# A minibinder against ribosomal protein uS9

The target is bacterial uS9, a protein of the small ribosomal subunit: MPPGLRYYGTGRRKEAIAKVWLKPGSGQFNINGKSLTEYFCNRKVLEFQVARPLVITNTQLNYDVFAEAYGGGVPGQAGAISLGISRALLEVSPDFRVKLKREGFLTRDPRTKERKKYGHKRARKSFQYTKR

The starting design is a 93-residue minibinder: SEELEEKARSLGEQILDSADDAGMSDDEVRFFGNVFKFVIENPRLVFLFGYAREHLKSLIEENKGDPKVAERLKELLRQLEQLIKEMEEELNQ

The predicted pose of the binder on its target:
């Protein structure tokens, strides 16, 4: 646990568990001692999944992320870390709750806010309809 | 600018139109959708297109056994790289 001002959150996804600390900083990640790219072996979809709560709240360059992830598989750990970051962000500012909930974080089933069949709908009328 | 926003919207739709042929999972479709949504809503987030660029390269490699799909994905990659360049130039004005 890094010393100084920090915000804490935990997350779980399947059998994966993550402990997450946010500290004011420059956007660096330390996940089990590795950078984001190193930990996820350059799998950009997973890296983005982890970073997404920071993108939504526009805080990705304001905090360093320290995470300890255990159990499950790597994709499950990405989800657990993402949820942990979301919960830590609520400690930074409760005002983030609305943005995070709107994007499916902080719920038992993240898919609840998205339309069914979202992955198979092509040629949508507008881009926003296809990206839920 | 409105021109670049429309280019981004069109490119995102074309990538999603290629999803079935390229063998994209639901997670990959959602990934591209979110990246384009975020950048269109806030062009200062153009660096997120770097995630899409690198993943398109992976999809091209995965599809090298199907020349028509691989060539389509290469064209989309070229358009994305050009869009990134244009958006970065606009932000540096």
């Amino acid at each position: 646990m890094p010393p100084g001002l920090r915000y804490y959150g935990t997350g779980r996804r399947k059998e994966a568990i993550a402990k997450v600390w946010l500290k004011p900083g420059s956007g660096q990640f330390n996940i089990n001692g590795k950078s984001l790219t190193e930990y996820f072996c350059n799998r950009k979809v997973l890296e983005f999944q982890v970073a997404r709560p920071l993108v939504i709240t526009n805080t990705q360059l304001n905090y360093d992320v320290f995470a300890e992830a255990y159990g499950g598989g790597v994709p499950g750990q990405a989800g657990a870390i993402s949820l942990g970051i979301s919960r830590a962000l609520l400690e930074v500012s409760p005002d983030f709750r609305v943005k995070l909930k709107r994007e499916g974080f902080l719920t038992r089933d993240p898919r609840t806010k998205e339309r069914k069949k979202y992955g198979h709908k092509r040629a949508r009328k507008s881009f926003q309809y296809t990206k839920r | 600018s409105e021109e670049l926003e429309e280019k981004a919207r069109s490119l995102g739709e074309q990538i999603l139109d290629s999803a079935d042929d390229a063998g994209m999972s639901d997670d990959e479709v959602r990934f591209f959708g979110n990246v384009f949504k975020f950048v269109i809503e806030n062009p200062r987030l153009v660096f997120l297109f770097g995630y899409a660029r690198e993943h398109l390269k992976s999809l091209i490699e995965e599809n090298k056994g199907d020349p028509k799909v691989a060539e389509r994905l290469k064209e989309l990659l070229r358009q994305l790289e050009q869009l990134i360049k244009e958006m970065e130039e606009e932000l540096n004005q």

The binder lays its second and third helices against a helical stretch of the target. Binder Phe31, Val35, Phe38, Leu48 and Tyr51 gather around the target's Phe48, which is flanked by nonpolar Val45 and Val55 and positively charged Lys44 and Arg52. To one side, binder Arg30 and Lys37 form salt bridges with target Glu114 and Glu103.

All structures and binding changes here come from computation, and none was measured in the lab. Each step makes two swaps in the binder and is compared with the running best, initially the starting design.

## The helices around the target's Phe48

Step 1 swaps Asp27 to Gln and Val35 to Ile, and predicted affinity increases. Both sit in the second helix. Asp27 only grazed target Val45, whereas the longer, neutral Gln rests on it and hydrogen-bonds to target Gln49. Ile35 keeps valine's contact with target Phe48, and a shift in pose brings binder Phe31 against target Lys44. Either swap could be responsible, and both enter the running best.

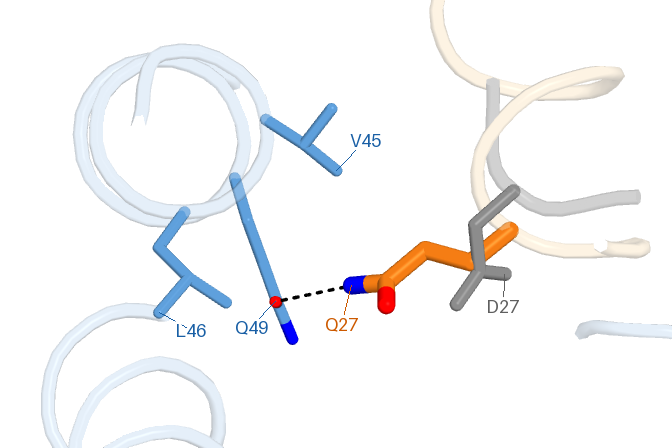
Asp27 to Gln beside target Val45, Leu46 and Gln49, with the old side chain gray, the new one orange and target residues blue. Throughout, dashed lines are the polar contacts of just the one model drawn; the text follows the consensus of the predictions, so the two can differ.

Step 2, Phe31 to Leu with Tyr51 to Ile, gives a much poorer predicted binder. Phe31 lay against target Lys44, Val45 and Phe48, and Tyr51, in the third helix, against target Lys44, Glu47 and Phe48. The variant has no reliable placement, so its contacts are unknown. Smaller aliphatic groups probably cannot cover the surface those rings did.

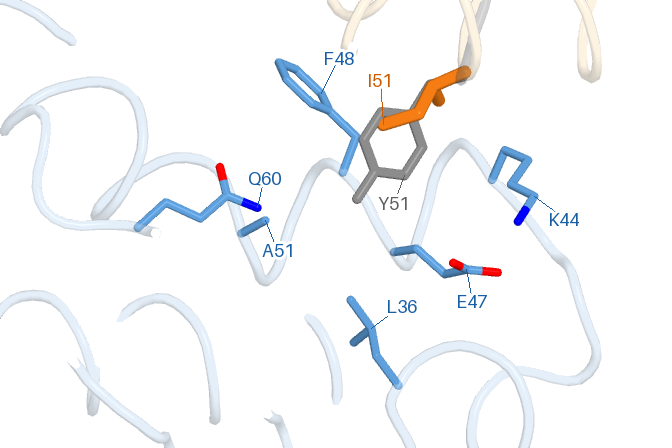
Tyr51 to Ile, laid onto the earlier pose, near target Lys44, Glu47 and Phe48.

In step 3, Arg30 to Glu and Asn34 to Phe are computed to be unfavorable. Both old residues touched target Glu114, Asn34 through a hydrogen bond. In a shifted pose, Glu30 pairs with target Arg52, and Phe34 leans on target Phe48 and Arg52. Losing Glu114, along with binder Phe38's contact to target Arg52, may outweigh those gains.

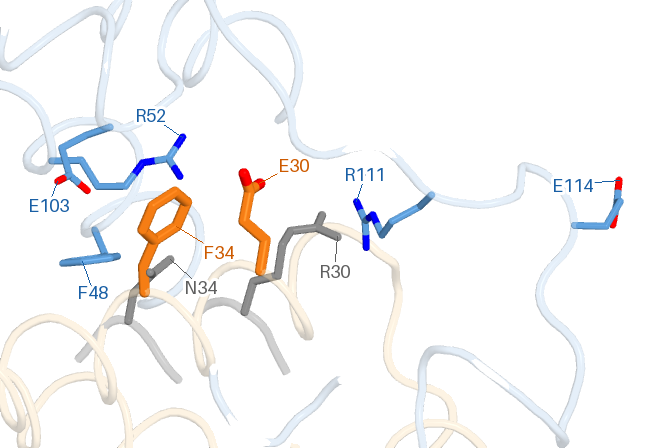
Arg30 to Glu and Asn34 to Phe, with target Phe48, Arg52 and Glu114.

Step 4 takes Arg30 to Tyr and Tyr51 to Val, and predicted affinity decreases sharply. Arg30 had rested on target Glu114 and Tyr51 on the patch around target Phe48, but no dependable pose emerges for their replacements. As in step 2, a small branched residue replaces Tyr51, which suggests its ring matters, though neither step isolates it.

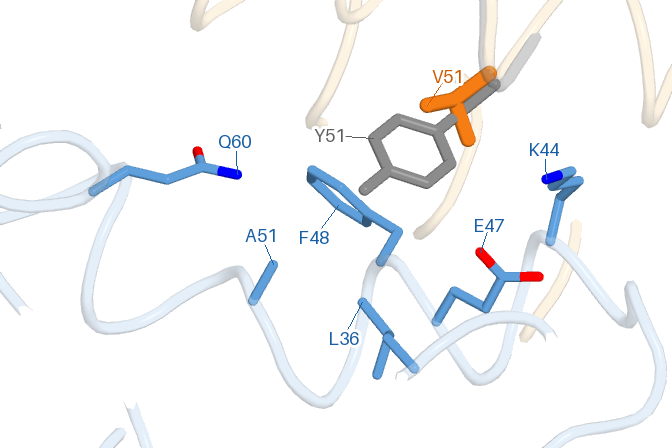
Tyr51 to Val, superposed on the earlier pose, near target Lys44, Glu47 and Phe48.

## Position 38 and the target's Arg52

Step 5 swaps Leu16 to Tyr and Phe38 to Met, and is predicted to be harmless, with no real gain. Tyr16, in the first helix, newly reaches target Lys121. Met38 retains target Phe48 and Val55 but gives up the ring's contacts with target Arg52 and Ile56, while binder Leu45 moves onto target Val55. The ring looks dispensable, unless the new contacts mask its loss. The running best stands.

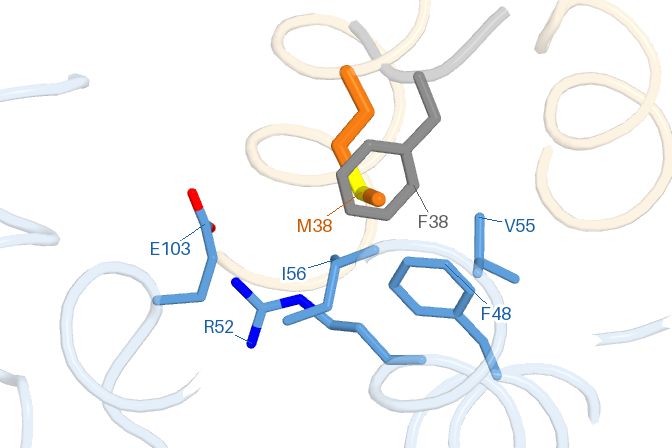
Phe38 to Met among target Phe48, Arg52, Val55 and Ile56.

With Gly12 to Leu and Phe38 to Asp, step 6 yields a far better predicted binder. Position 12, in the first helix, makes no steady target contact either way. Asp38 trades a broad nonpolar contact for a salt bridge with target Arg52, whose positive guanidinium group is a natural partner for a carboxylate. The pose shifts, setting binder Leu45 on target Val55 and binder Lys37 near the like charge of target Arg52. The salt bridge is the likeliest source of the gain, and both swaps are carried forward.

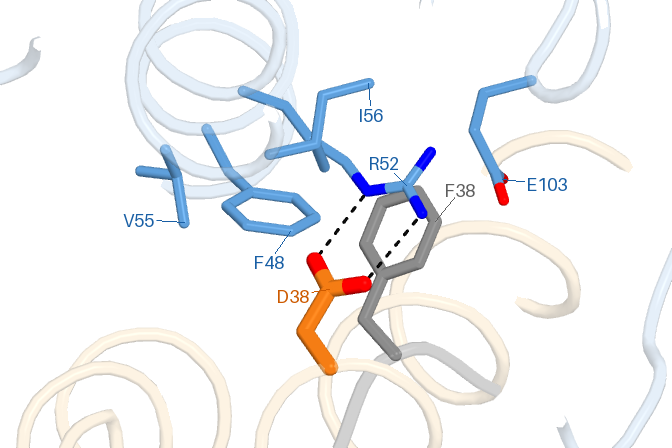
Phe38 to Asp, with target Phe48, Arg52, Val55 and Glu103.

## Along the binder's second helix

Step 7, Asp26 to Trp and Glu41 to Gln, is predicted to be harmful. Asp26 had no lasting partner, and Trp now lies on target Arg115 in an altered pose. Gln41 loses the faint contact that Glu made with target Lys99. Both swaps remove negative charge, which may be costly against such a basic protein.

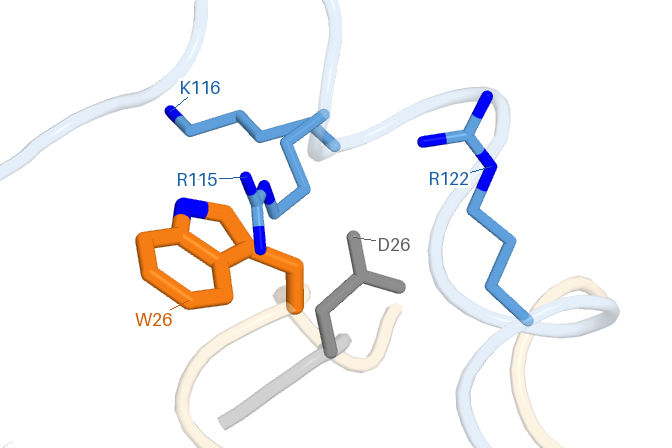
Asp26 to Trp near target Arg115, Lys116 and Arg122.

In step 8, Gly33 to Tyr and Ile35 to Pro are computed to be strongly unfavorable. Gly33 had no steady target contact, Ile35 sat on target Phe48, and the variant cannot be placed with confidence. Proline lacks the backbone NH that a helix needs and may distort this one, while a bulky ring at 33 could add crowding.

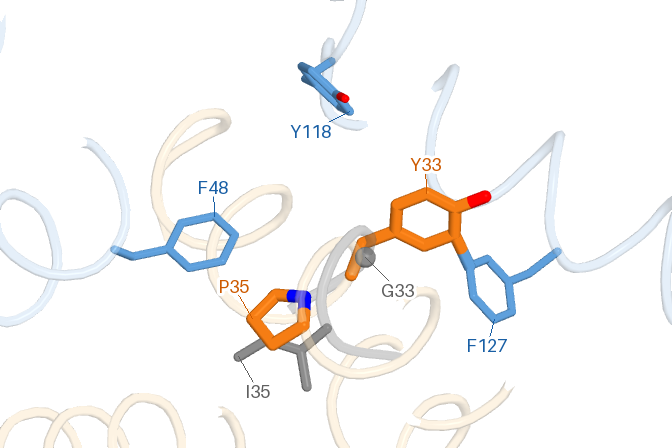
Gly33 to Tyr and Ile35 to Pro, with target Phe48, Tyr118 and Phe127.

Step 9 returns Leu12 to Gly and Gln27 to Asp, leaving predicted affinity about unchanged. Position 12 still has no partner, and Asp27 loses the hydrogen bond to target Gln49 and only brushes target Val45. Since Ile35 and Asp38 suffice for much the same result, Asp38 probably accounts for step 6, and Gln27 looks optional here. The running best keeps Leu12 and Gln27.

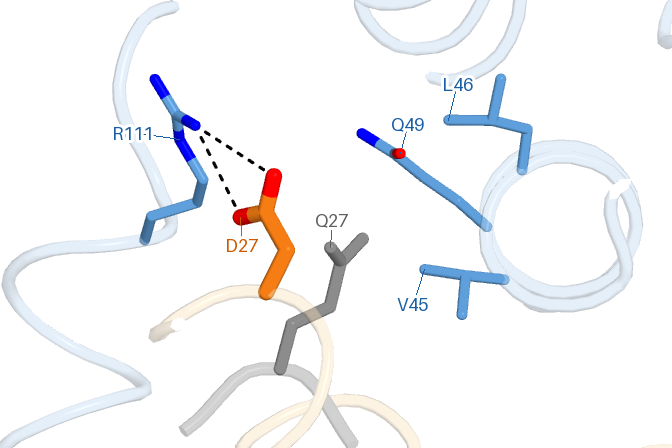
Gln27 to Asp beside target Val45, Leu46 and Gln49.

Step 10 swaps Arg9 to Leu and Lys37 to Glu, and predicted affinity decreases steeply. Lys37 had a salt bridge with target Glu103, despite sitting near target Arg52. Glu37 instead pairs with target Lys117 and hydrogen-bonds to target Tyr118, and both it and the formerly unengaged position 9 touch target Phe127. The pose moves, and these additions apparently do not make up for the arrangement that included Glu103.

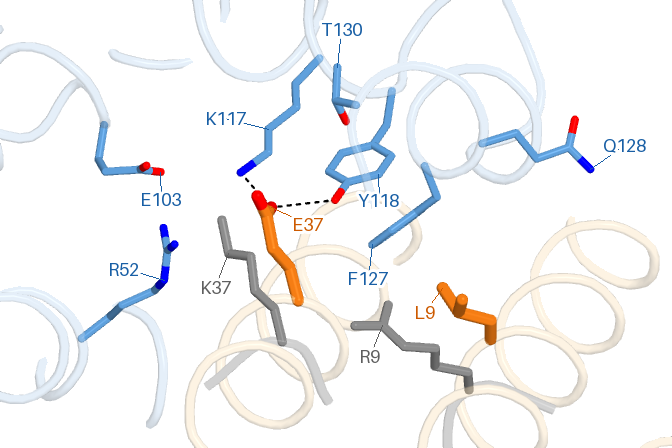
Arg9 to Leu and Lys37 to Glu, with target Glu103, Lys117, Tyr118 and Phe127.

Arg9 to Met and Asn34 to Glu make step 11 a much poorer predicted binder. Met9 just reaches target Gln128. Glu34 keeps asparagine's contacts with target Phe48 and Arg52 and adds a salt bridge to the latter, so the contacts do not explain the drop. A second acid might compete with binder Asp38 as the pose shifts, or Arg9 may matter indirectly.

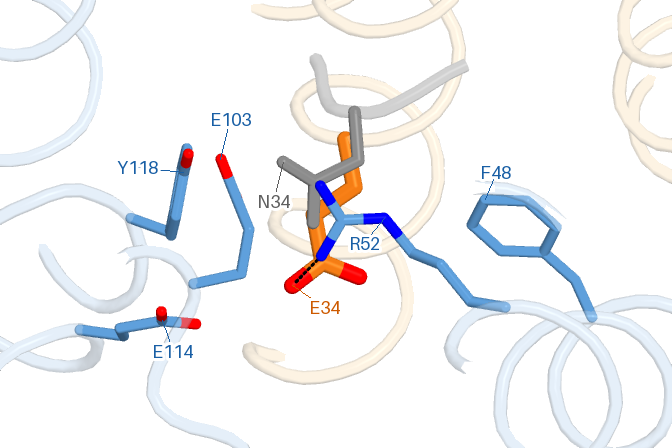
Asn34 to Glu among target Phe48, Arg52 and Glu114.

Step 12, Val29 to Met with Phe31 to Ala, is predicted to be very harmful. Neither residue at 29 holds a target contact. Ala31 touches target Val45 and Gln49 but loses target Lys44 and Phe48. The binder repositions toward target Pro75, and its Leu45 leaves target Val55, suggesting that the ring at 31 helps fix the pose.

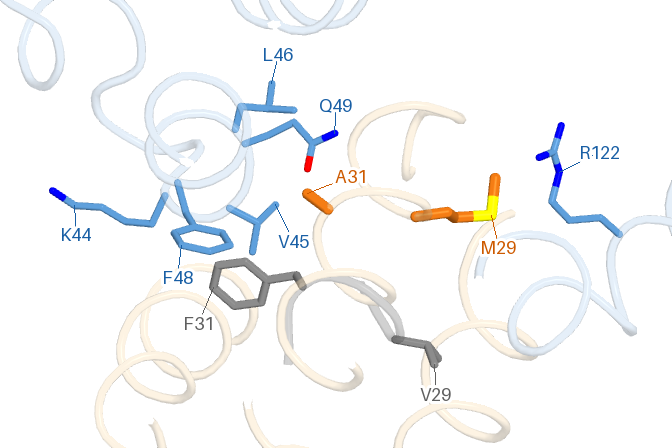
Val29 to Met and Phe31 to Ala, with target Lys44, Val45, Phe48 and Gln49.

## The loop, the third helix and the flanks

Step 13 swaps Phe31 to Tyr and Leu45 to Ile, and is computed to be highly unfavorable. Phe31 covered target Lys44, Val45 and Phe48, and Leu45, in the loop before the third helix, touched target Val55. No trustworthy pose remains. An added hydroxyl or a moved branch may be enough to spoil a snug fit, but the two effects cannot be separated.

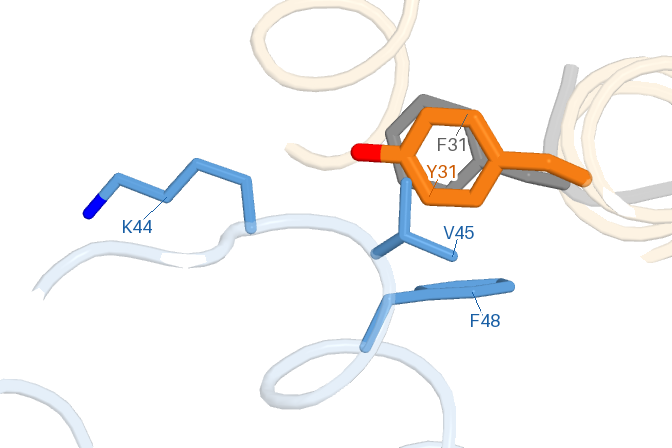
Phe31 to Tyr against target Lys44, Val45 and Phe48.

In step 14, Leu48 to Ile and Val69 to Ile are predicted to be helpful. Ile48 touches target Phe48 and Val55 just as Leu did, position 69 in the fourth helix stays off the interface, and binder Asn34 loses its contact with target Phe48. These contacts offer no clear explanation, so finer packing at the interface or within the binder may be involved. This becomes the running best.

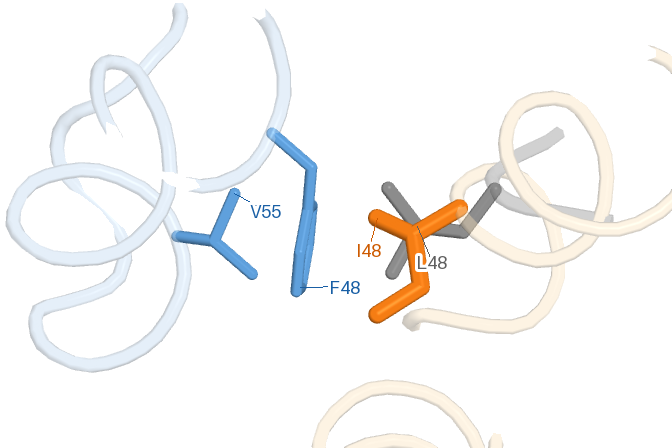
Leu48 to Ile against target Phe48 and Val55.

Step 15 changes two loop residues, Met24 to Lys and Leu45 to Met, and predicted affinity decreases. Position 24 has no steady partner before or after. Met45 keeps target Val55 and adds target Asn58, and binder Val29 gains target Tyr118. The extra contacts leave the decline unexplained, although Lys24 does add positive charge against a basic target.

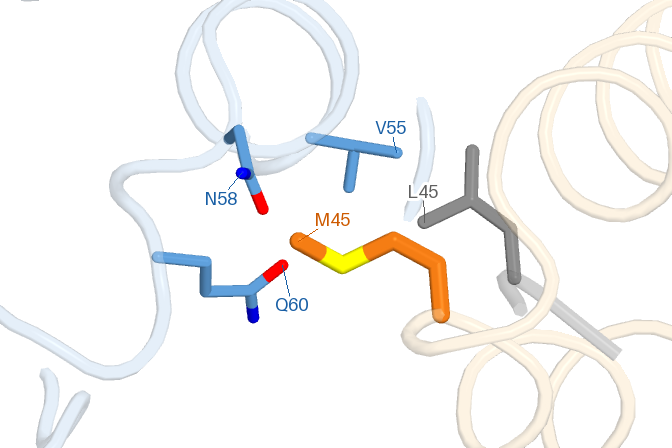
Leu45 to Met near target Val55, Asn58 and Gln60.

Step 16, Glu13 to Tyr and Lys37 to Trp, is a far poorer predicted binder. Tyr13 skims target Lys121, where Glu had no steady contact. Trp37 rests on target Tyr118, escaping the like charges of target Arg52 and Lys117 but forfeiting the salt bridge to target Glu103. Binder Arg30 pairs with target Glu114 in the shifted pose. Together with step 10, this hints that the Glu103 bridge is worth the nearby repulsion.

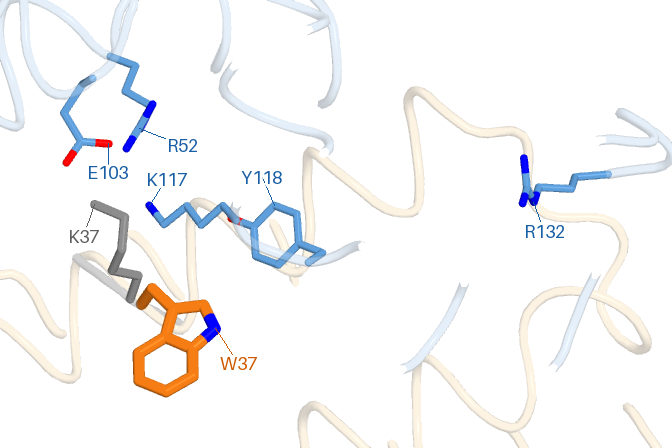
Lys37 to Trp among target Arg52, Glu103, Lys117 and Tyr118.

For step 17, Arg9 to Tyr and Asn34 to Arg, predicted affinity decreases greatly. Position 9 remains unengaged. Asn34 lay on target Arg52, and Arg34 does too, reaching target Glu114 as well, but it puts two positive charges side by side and the pose moves. Since Phe and Glu here also accompanied losses, size may matter as well as charge.

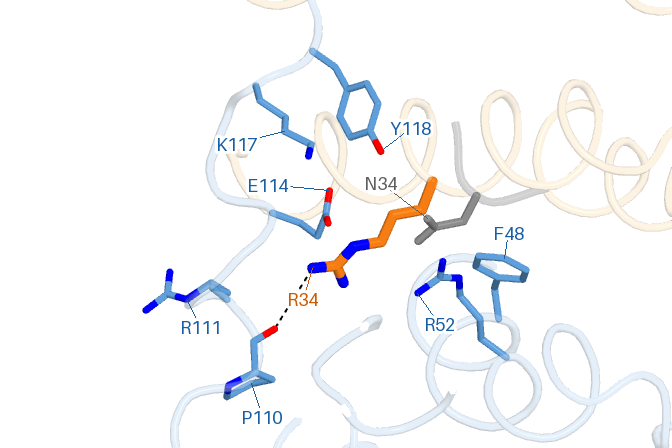
Asn34 to Arg, with target Phe48, Arg52 and Glu114.

Step 18 swaps Val29 to Glu and Phe47 to Leu, and is computed to be unfavorable. Position 29 makes no stable contact in either form. Phe47, in the third helix, rested on target Gln60, and the smaller Leu no longer does. Losing that edge contact is a plausible cause.

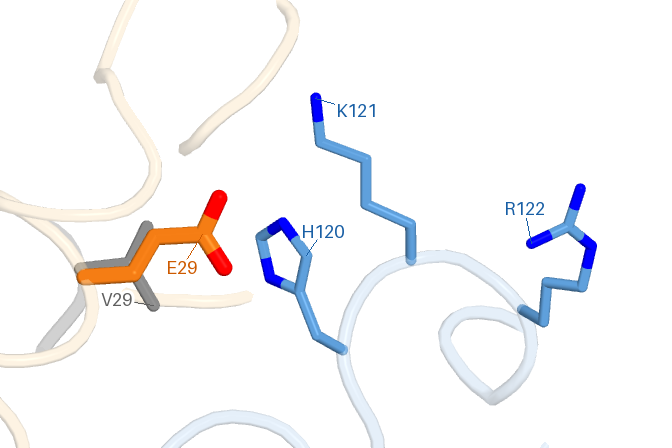
Val29 to Glu near target His120, Lys121 and Arg122.

Step 19, Leu45 to Lys and Ile48 to Phe, is predicted to be severely harmful. Lys45 stays on target Val55 and hydrogen-bonds to its backbone. The binder's new Phe48 keeps target Phe48 and Val55 and extends to target Arg52. Binder Asn34 and Phe47 gain contacts with target Phe48 and Val55 respectively, while binder Tyr51 loses target Glu47. The larger ring may overfill the site, or the lysine's charge may be poorly accommodated.

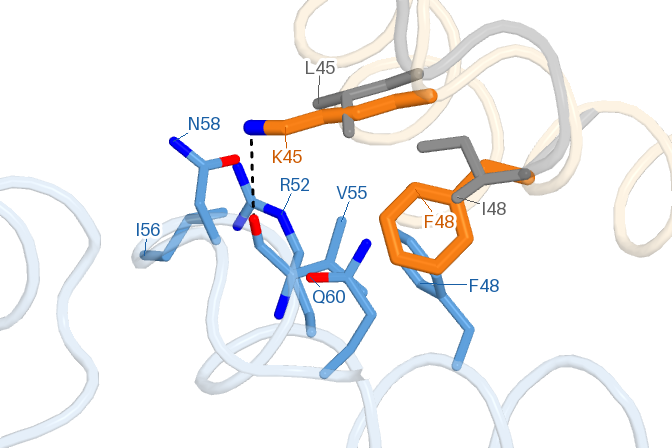
Leu45 to Lys and Ile48 to Phe, with target Phe48, Arg52 and Val55.

## The whole interface

The best design overall comes from step 14: SEELEEKARSLLEQILDSADDAGMSDQEVRFFGNIFKDVIENPRLVFIFGYAREHLKSLIEENKGDPKIAERLKELLRQLEQLIKEMEEELNQ

It carries Gly12 to Leu, Asp27 to Gln, Val35 to Ile, Phe38 to Asp, Leu48 to Ile and Val69 to Ile. It is a far better predicted binder than the starting design, with a confidently modelled interface.

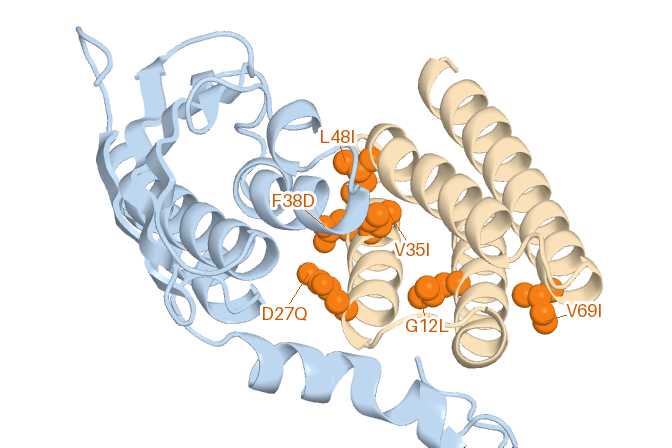
The final complex, with the target pale blue, the binder pale orange and side chains that differ from the start as orange spheres.

## What the target wants

The predictions favor a close-fitting nonpolar cluster around target Phe48: binder Phe31 and Tyr51 as aromatic cover, Ile35 and Ile48 as medium-sized branched residues, and Leu45 on target Val55. Binder Phe47 adds an edge contact with target Gln60.

Beside that cluster they favor matched charges, most clearly binder Asp38 against target Arg52. Binder Lys37 pairs with target Glu103, Glu41 with target Lys99, and Arg30 rests on target Glu114. A small neutral Asn appears to suit binder position 34, and the backbone of binder Gly33 hydrogen-bonds to target Tyr118. Binder Leu12 and Gln27 seem optional.

Because swaps came in pairs, the cautions are inferences. The predictions argue against shrinking the binder's rings at 31 and 51, adding a hydroxyl at 31, putting proline in the second helix, enlarging 34 or 48, or replacing Lys37 or Leu45. Extra contacts, even salt bridges, often accompany a poorer predicted binder, so they are best weighed against what they displace.